# A helical minibinder against a UpxY antiterminator

The starting design is an 80-residue minibinder that rests its second and third helices against strands and loops of a bacterial UpxY family transcription antiterminator. Every structure and binding outcome described here is computed rather than measured.

Target sequence: MNALLNAHTKRGCDSPPHIGFASNVSPEAQSSQTGVSSEYVQQEGYNWFVLRATYNRVNAAVEKAKKNDIKTYVPMHYVLKVIAGKKKRIQQPLLPNFLFIYATREQSDSFVKKTVDAPISFIKYYLDKTLPPEANGKNPPLIIPYNAMINFIKATSTDSEHVRIVTAEQCHYKSGDKVRVIAGDFKGVVGKVARIAGQQRIVVEISGLCLVATAYIPTDFIEIVK

Starting binder sequence: MTTREYLEEGYDEFAKGATDGENEFHDALNRMYNYAQENFPEEAREKMLKFLELLLEKDVDNPKDFRKLFDEFLEKEERQ

Backbone model:
Amino acid sequence: MNALLNAHTKRGCDSPPHIGFASNVSPEAQSSQTGVSSEYVQQEGYNWFVLRATYNRVNAAVEKAKKNDIKTYVPMHYVLKVIAGKKKRIQQPLLPNFLFIYATREQSDSFVKKTVDAPISFIKYYLDKTLPPEANGKNPPLIIPYNAMINFIKATSTDSEHVRIVTAEQCHYKSGDKVRVIAGDFKGVVGKVARIAGQQRIVVEISGLCLVATAYIPTDFIEIVK
Amino acid sequence: MTTREYLEEGYDEFAKGATDGENEFHDALNRMYNYAQENFPEEAREKMLKFLELLLEKDVDNPKDFRKLFDEFLEKEERQ
């Protein structure tokens, strides 16, 4: 999955899929997620940047990143579609045209820049509008804090058909308390408890970008943090 | 529906949200692209992709008269 295969970062650009997160404690998380943890170990000077690619060029962008030893993540999810009267599980991007790269600023600048070999680049930064413009007159690239990104990867790297991007209006928060999932497919995910279309879910925020809801989470599977 | 009518629907998707600002502009480009991929026949899709490339090459940083650019594009494509 998003340590993805070929066109898909969870498992695609990192074949076989890497599992787990850098600081891992759970034996279950270790056995199922060790590869992700190994792939995304925190490095000094490196940041998570948000990029866009158009024309289905996310696949090409991932291949370019592989050639330049730049780690990527492309969140994928499964949806059920009726095709010729039958339900089929189709894997598709959770955030169409988006990819996340883990790089130094110098590496990411070089990655998005036009070159002689690629005179038209369809790769652009997603910008942080809360910060003042840089010398070029544009806001700086959005940087996702390392721990927030690992949490996002945990939330989006399951096989669930129910992981979704949601709007703030869809989230009916219970208490606003921060919780951690302690069991099930979303074990380790941290977020806020909300009802979304009548179902209890955990909402993960990537500030400046999106809200992601898990599948249904039973109350017994969560504990309050702080 | 005619090719022009499809292209107008694509423009409506582009314009239905904010288009000023770098993130908003690229979000609008992606709305148009995704709509065309899902809903357009081949001829209309190819023409919409040409318009998307035109917009990307202009690298806009302030509100632009996108409607005039689109109208000019349509007239040029219909003359071919």

Helix 2 supplies most of the interface. Its acidic residues E22, E24 and D27 form salt bridges with target K138, K129 and R52, respectively. Binder N23 lies against target Y126 and L127, binder H26 against target R52 and K124, and binder N30 against target N97.

Farther along, binder Y33 joins L49 and L52 of helix 3 around target Y55. Binder L56 touches target F122, and D59, in the following binder loop, pairs with target K138. Each variant makes one replacement in the incumbent, meaning the best design so far, and is judged against it.

## Around target Y55 and K129

Engineered into the starting design, Y to K at position 33 loosens predicted binding. The tyrosine leans on target Y55 and hydrogen-bonds to target N56, whereas the lysine variant cannot be placed reliably. A flexible, charged chain is probably a poor substitute for a broad ring beside an aromatic neighbour, and Y33 stays.

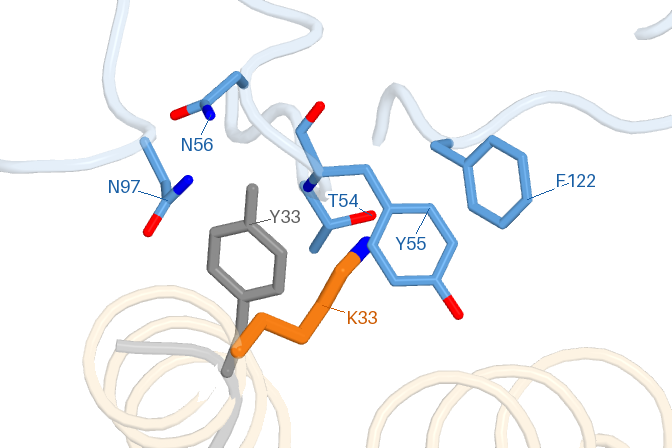
Y to K at position 33, laid onto the incumbent's pose, with the old side chain gray, the new one orange and target residues, including Y55 and N56, blue. Only one of the repeated predictions is pictured each time, with dashes for its possible hydrogen bonds; some don't hold up in repeat predictions, and the text doesn't count them.

With E to W at position 24, the modelled association is weaker than in the incumbent. Glutamate forms a salt bridge with target K129, which a neutral indole cannot reproduce. The variant's pose is uncertain, but the lost charge is a likely cause, with added bulk another possibility.

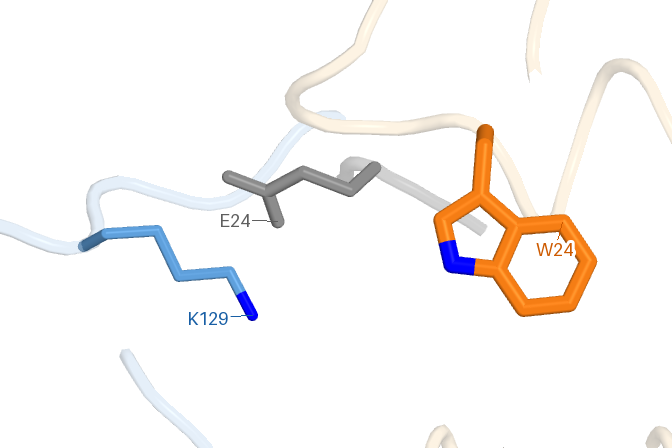
E to W at position 24, beside target K129.

For L to F at position 49, predicted affinity is essentially unaltered. Either side chain rests against target Y55. Nearby, binder L52 gains contact with target T54, while binder Y33 trades its hydrogen bond to target N56 for simple packing. The site seems to accept either hydrophobic shape, and the incumbent keeps leucine.

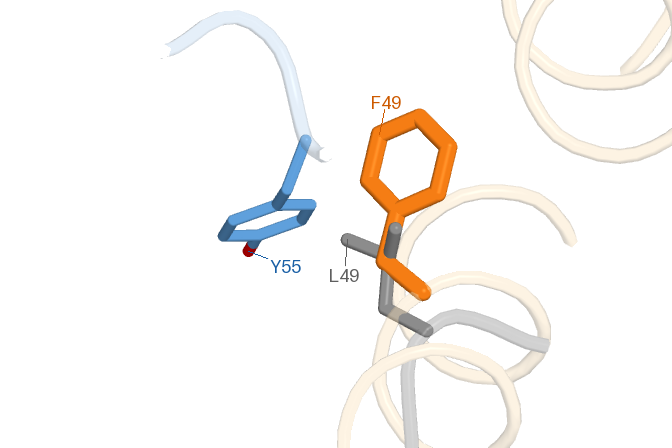
L to F at position 49, beside target Y55.

## Helix 2 along target R52 and the neighbouring loops

The next variant tries N to W at position 23, and computed binding drops. Asparagine fits against target Y126 and L127 and hydrogen-bonds to the L127 backbone, while its own backbone bonds to target R52. No dependable arrangement emerges for tryptophan, which may be unable to match this close, polar fit.

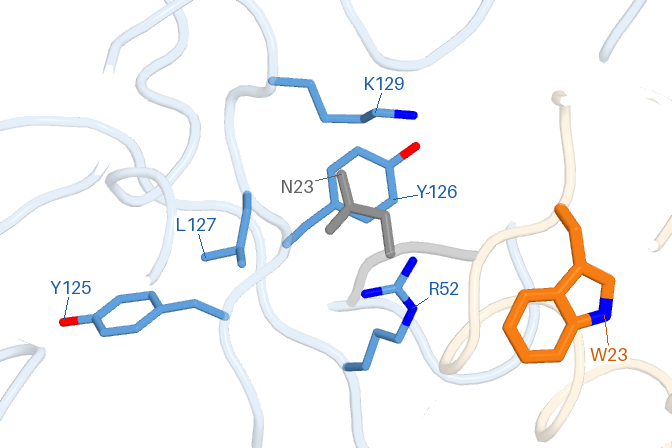
N to W at position 23, laid onto the incumbent's pose near target R52, Y126 and L127.

Introducing D to E at position 27 weakens predicted binding. Aspartate makes a salt bridge with target R52, but with glutamate the binder's placement becomes unclear. The charge is unchanged and the chain is just one methylene longer, which suggests that this pairing depends on reach and geometry too.

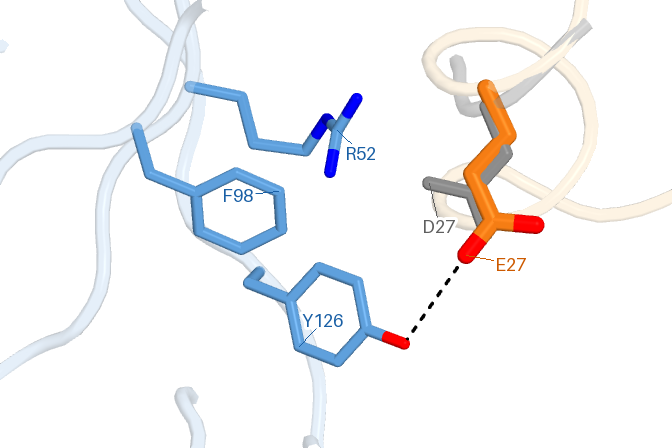
D to E at position 27, with target R52, F98 and Y126.

In the variant with E to A at position 24, the hold on the target is predicted to be weaker. Alanine cannot maintain the salt bridge to target K129, and the pose is unresolved. Since a small residue loses ground here as well as a large one, bulk alone is an unlikely explanation.

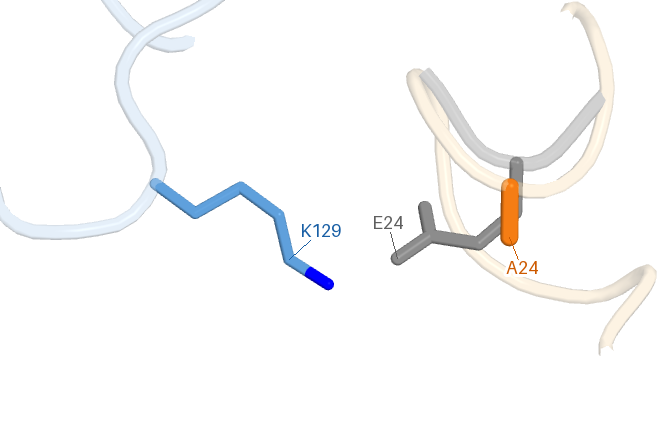
E to A at position 24, laid onto the incumbent's pose beside target K129.

Expected affinity for N to T at position 30 is compromised. Asparagine sits against target N97, but where threonine would settle is uncertain. Threonine branches close to the backbone and has a shorter polar reach, so it may suit both the helix and this contact less well.

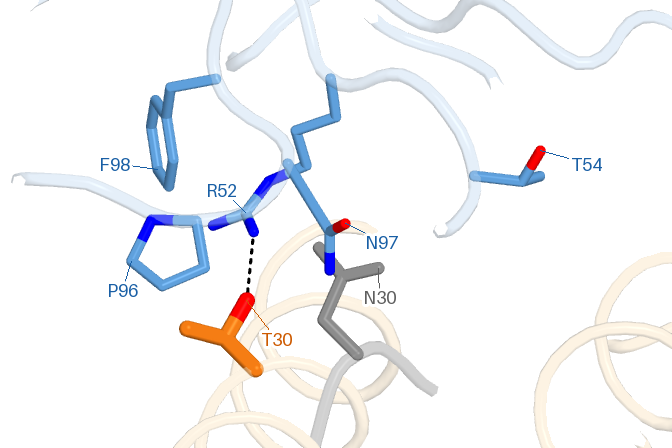
N to T at position 30, near target R52, N97 and F98.

When N to L at position 23 is tried, modelled binding declines. Leucine is close to asparagine in size, but its side chain cannot hydrogen-bond to the backbone of target L127. There is no trustworthy pose to inspect, though this result and the tryptophan one together point to a need for a compact polar group.

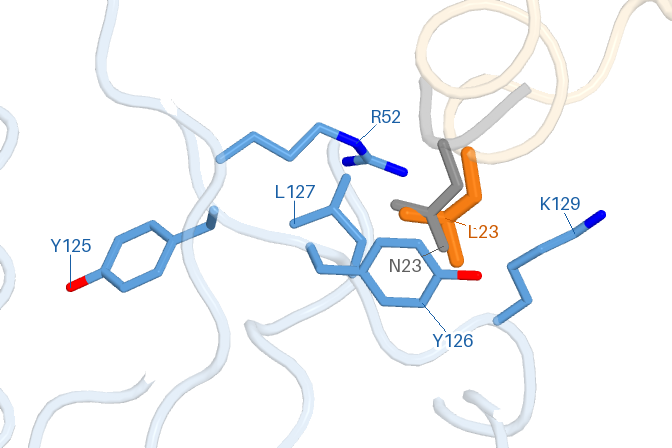
N to L at position 23, laid onto the incumbent's pose near target R52, Y126 and L127.

Built into the incumbent, E to Q at position 24 loosens computed binding. Glutamine keeps roughly the shape of the glutamate that pairs with target K129 but lacks its charge. Although the new contacts are uncertain, tryptophan, alanine and glutamine all remove the carboxylate, making charge the simplest shared explanation.

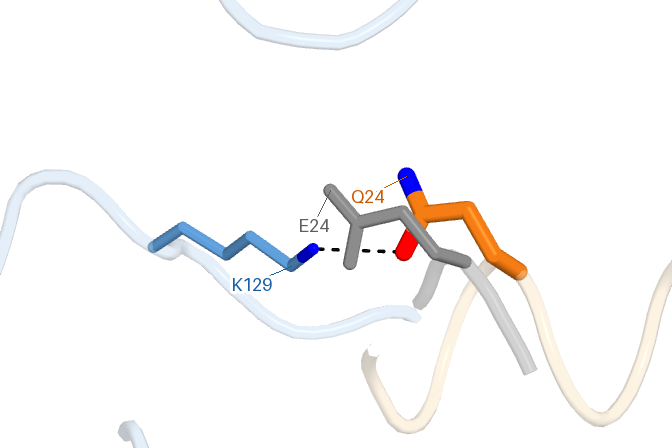
E to Q at position 24, beside target K129.

With D to H at position 27, the predicted association is weaker, so the starting design remains the incumbent. A larger, mostly neutral ring replaces the acid paired with target R52, and the complex has no well-defined arrangement. Taken with the glutamate result, this suggests that the site prefers a side chain both short and negative.

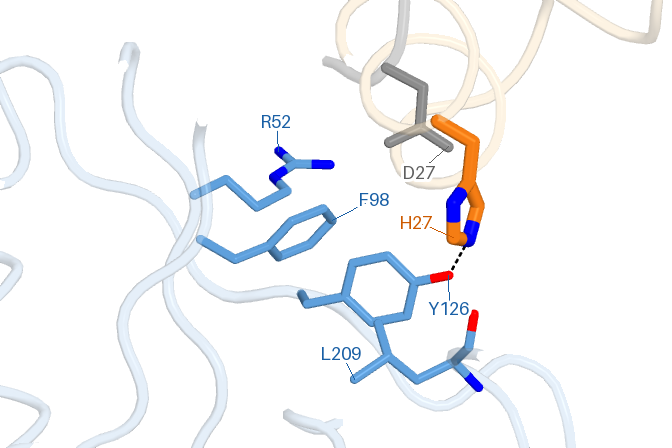
D to H at position 27, with target R52, F98 and Y126.

For N to D at position 30, predicted affinity is improved, and the variant becomes the incumbent. Aspartate keeps the contact with target N97, adds a hydrogen bond to it and forms a salt bridge with target R52. The binder repositions, giving up the hydrogen bonds from its N23 backbone to target R52 and from its Y33 to target N56. Adding a charge beside an arginine, with almost no change in shape, appears to outweigh those losses.

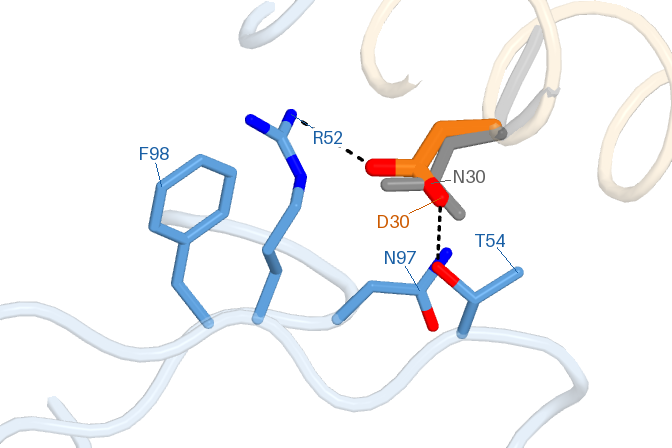
N to D at position 30, with the old binder laid onto the new pose near target R52 and N97.

## The binder's loops and the target's lysines

The next variant carries D to F at position 59, and binding falls in the model. The loop aspartate pairs with target K138, whereas phenylalanine finds no lasting partner and the binder moves. The likely cost is a salt bridge surrendered with no hydrophobic packing in return, and D59 stays.

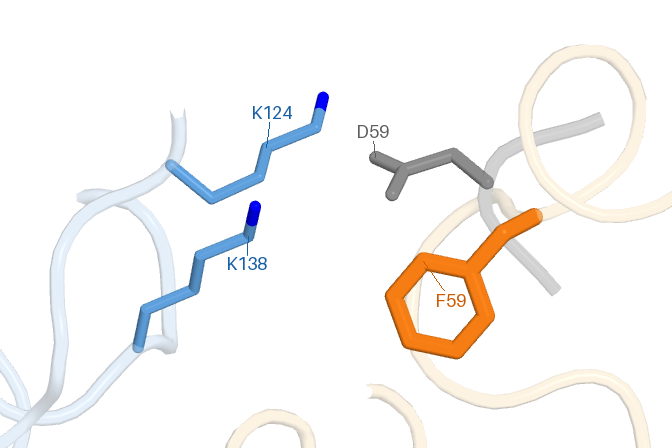
D to F at position 59, near target K124 and K138.

Engineered into the incumbent, G to D at position 21 greatly tightens predicted binding and is carried forward with D30. Glycine, in the loop just before helix 2, makes no consistent contact, while aspartate lies against target K129, where its charge is complementary.

The effects spread across the interface. The backbone of binder N23 regains its bond to target R52, binder L29 meets target Y55, and binder E53 pairs with target R57. Meanwhile, binder L49, L56 and D59 lose their contacts with target Y55, F122 and K138, respectively. The large gain may reflect this wider rearrangement as well as the local attraction.

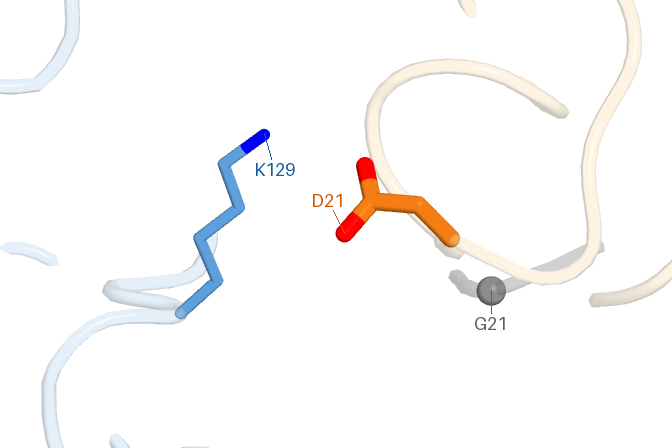
G to D at position 21, beside target K129.

In the variant with D to K at position 61, the modelled hold is far weaker than in the incumbent. This loop aspartate bridges target K124 and K138, but lysine engages nothing steadily. The pose changes, separating binder L29 from target Y55 and breaking the salt bridges from binder E53 to target R57 and from binder D59 to target K114. Repulsion among the lysines plausibly unsettles this whole region, and D61 is kept.

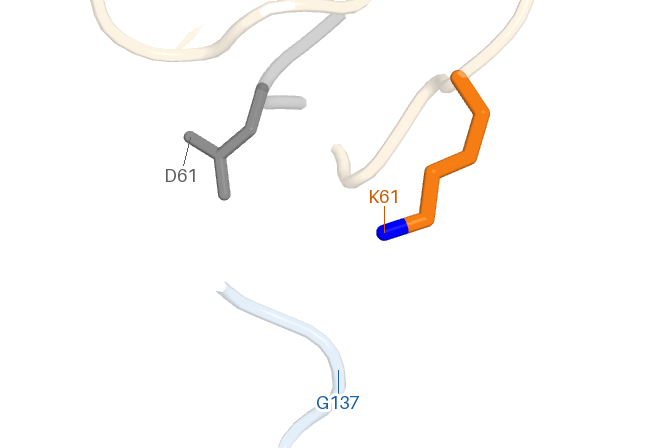
D to K at position 61, with the old binder laid onto the new pose near target G137.

## The rings of helix 2 and the loop before it

Computed affinity for H to Y at position 26 is improved, making this the incumbent. Both rings rest on target R52 and K124, so the local contacts alone do not explain the gain. Elsewhere, binder D30 gains packing against target N97 and a hydrogen bond to the backbone of target Y55, and the backbone of binder L52 bonds to that same tyrosine. Binder L29 leaves target Y55, and binder D61 loses its bridge to target K124. The larger ring may help seat the neighbouring polar groups.

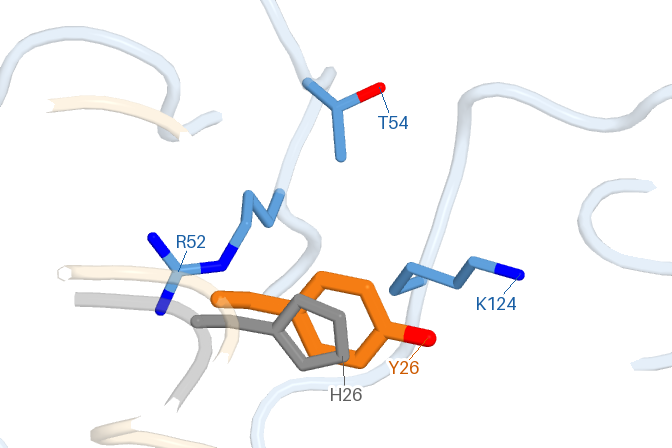
H to Y at position 26, with target R52, T54 and K124.

When Y to W at position 33 is tried, predicted binding holds about steady. Tryptophan keeps the contact with target Y55 and also reaches target N56, without a clear benefit, so tyrosine stays. Set beside the lysine result, this suggests that an aromatic face matters more than which ring provides it.

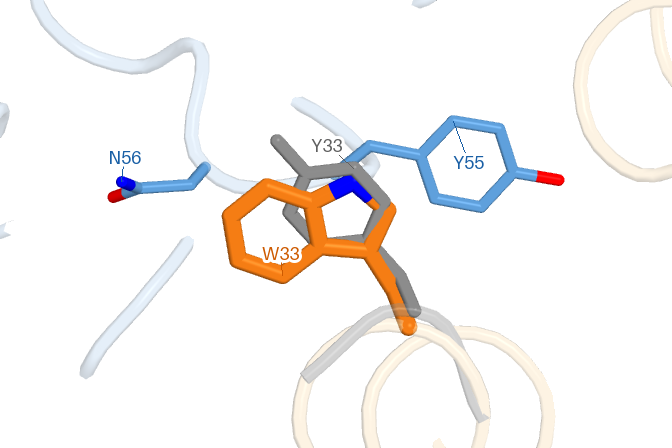
Y to W at position 33, beside target Y55 and N56.

Introducing T to D at position 19 loosens modelled binding, and threonine is retained. Neither side chain at this loop position touches the target consistently, so contacts do not account for the result. An altered loop conformation is one possibility. Extra negative charge does not appear to help everywhere, even against this basic surface.

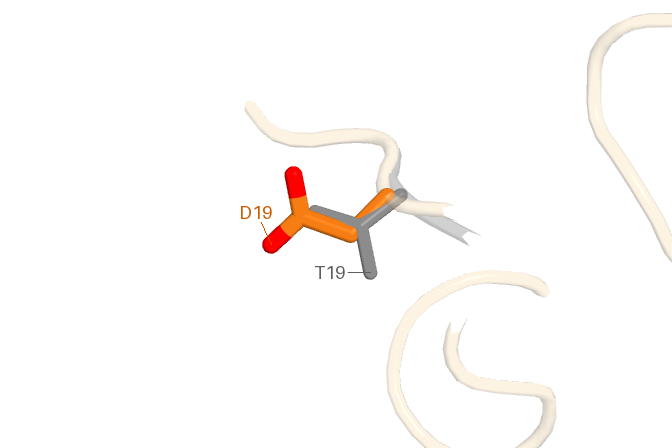
T to D at position 19, with no target residue close enough to be drawn.

## The interface as a whole

The best design combines N to D at position 30, G to D at position 21 and H to Y at position 26. It is predicted to bind far better than the start, and its interface is modelled with confidence.

Final binder sequence: MTTREYLEEGYDEFAKGATDDENEFYDALDRMYNYAQENFPEEAREKMLKFLELLLEKDVDNPKDFRKLFDEFLEKEERQ

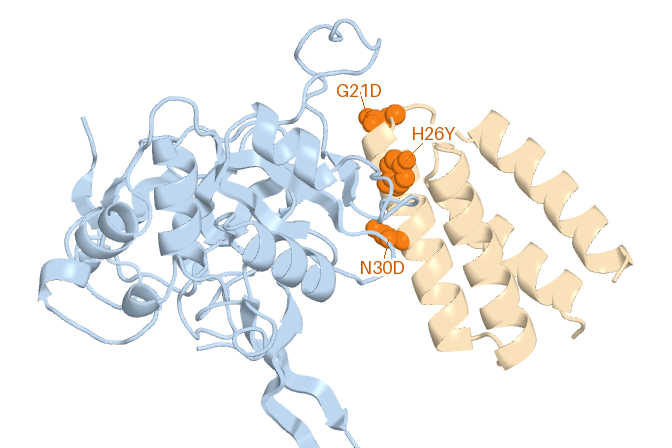
The whole final complex, with the target pale blue, the binder pale orange and the replaced side chains D21, Y26 and D30 as orange spheres.

The predictions favor a binder that places acids precisely against this target's basic side chains. Short aspartates at binder positions 27 and 30 share target R52, with D30 also bonding to target N97 and the Y55 backbone. Around them, binder D21 pairs with target K129, binder E22 and D61 with target K138, binder E53 with target R57, and binder D59 with target K114. Glutamate is preferred at position 24 in the starting design, although its salt bridge is absent from the final interface.

Between the charges, the models favor a compact asparagine at position 23 to meet the backbone of target L127, tyrosine at 26 against target R52 and K124, and an aromatic ring at 33 beside target Y55. Binder L52 and L56 add hydrophobic cover for that tyrosine, with L56 also reaching target I120 and F122, while position 49 accepts leucine or phenylalanine.

The predictions argue against removing paired acids, lengthening D27, or using hydrophobic residues at 23, threonine at 30, lysine at 33 or aspartate at 19. They weigh most heavily against a positive charge at position 61, facing the target's lysines.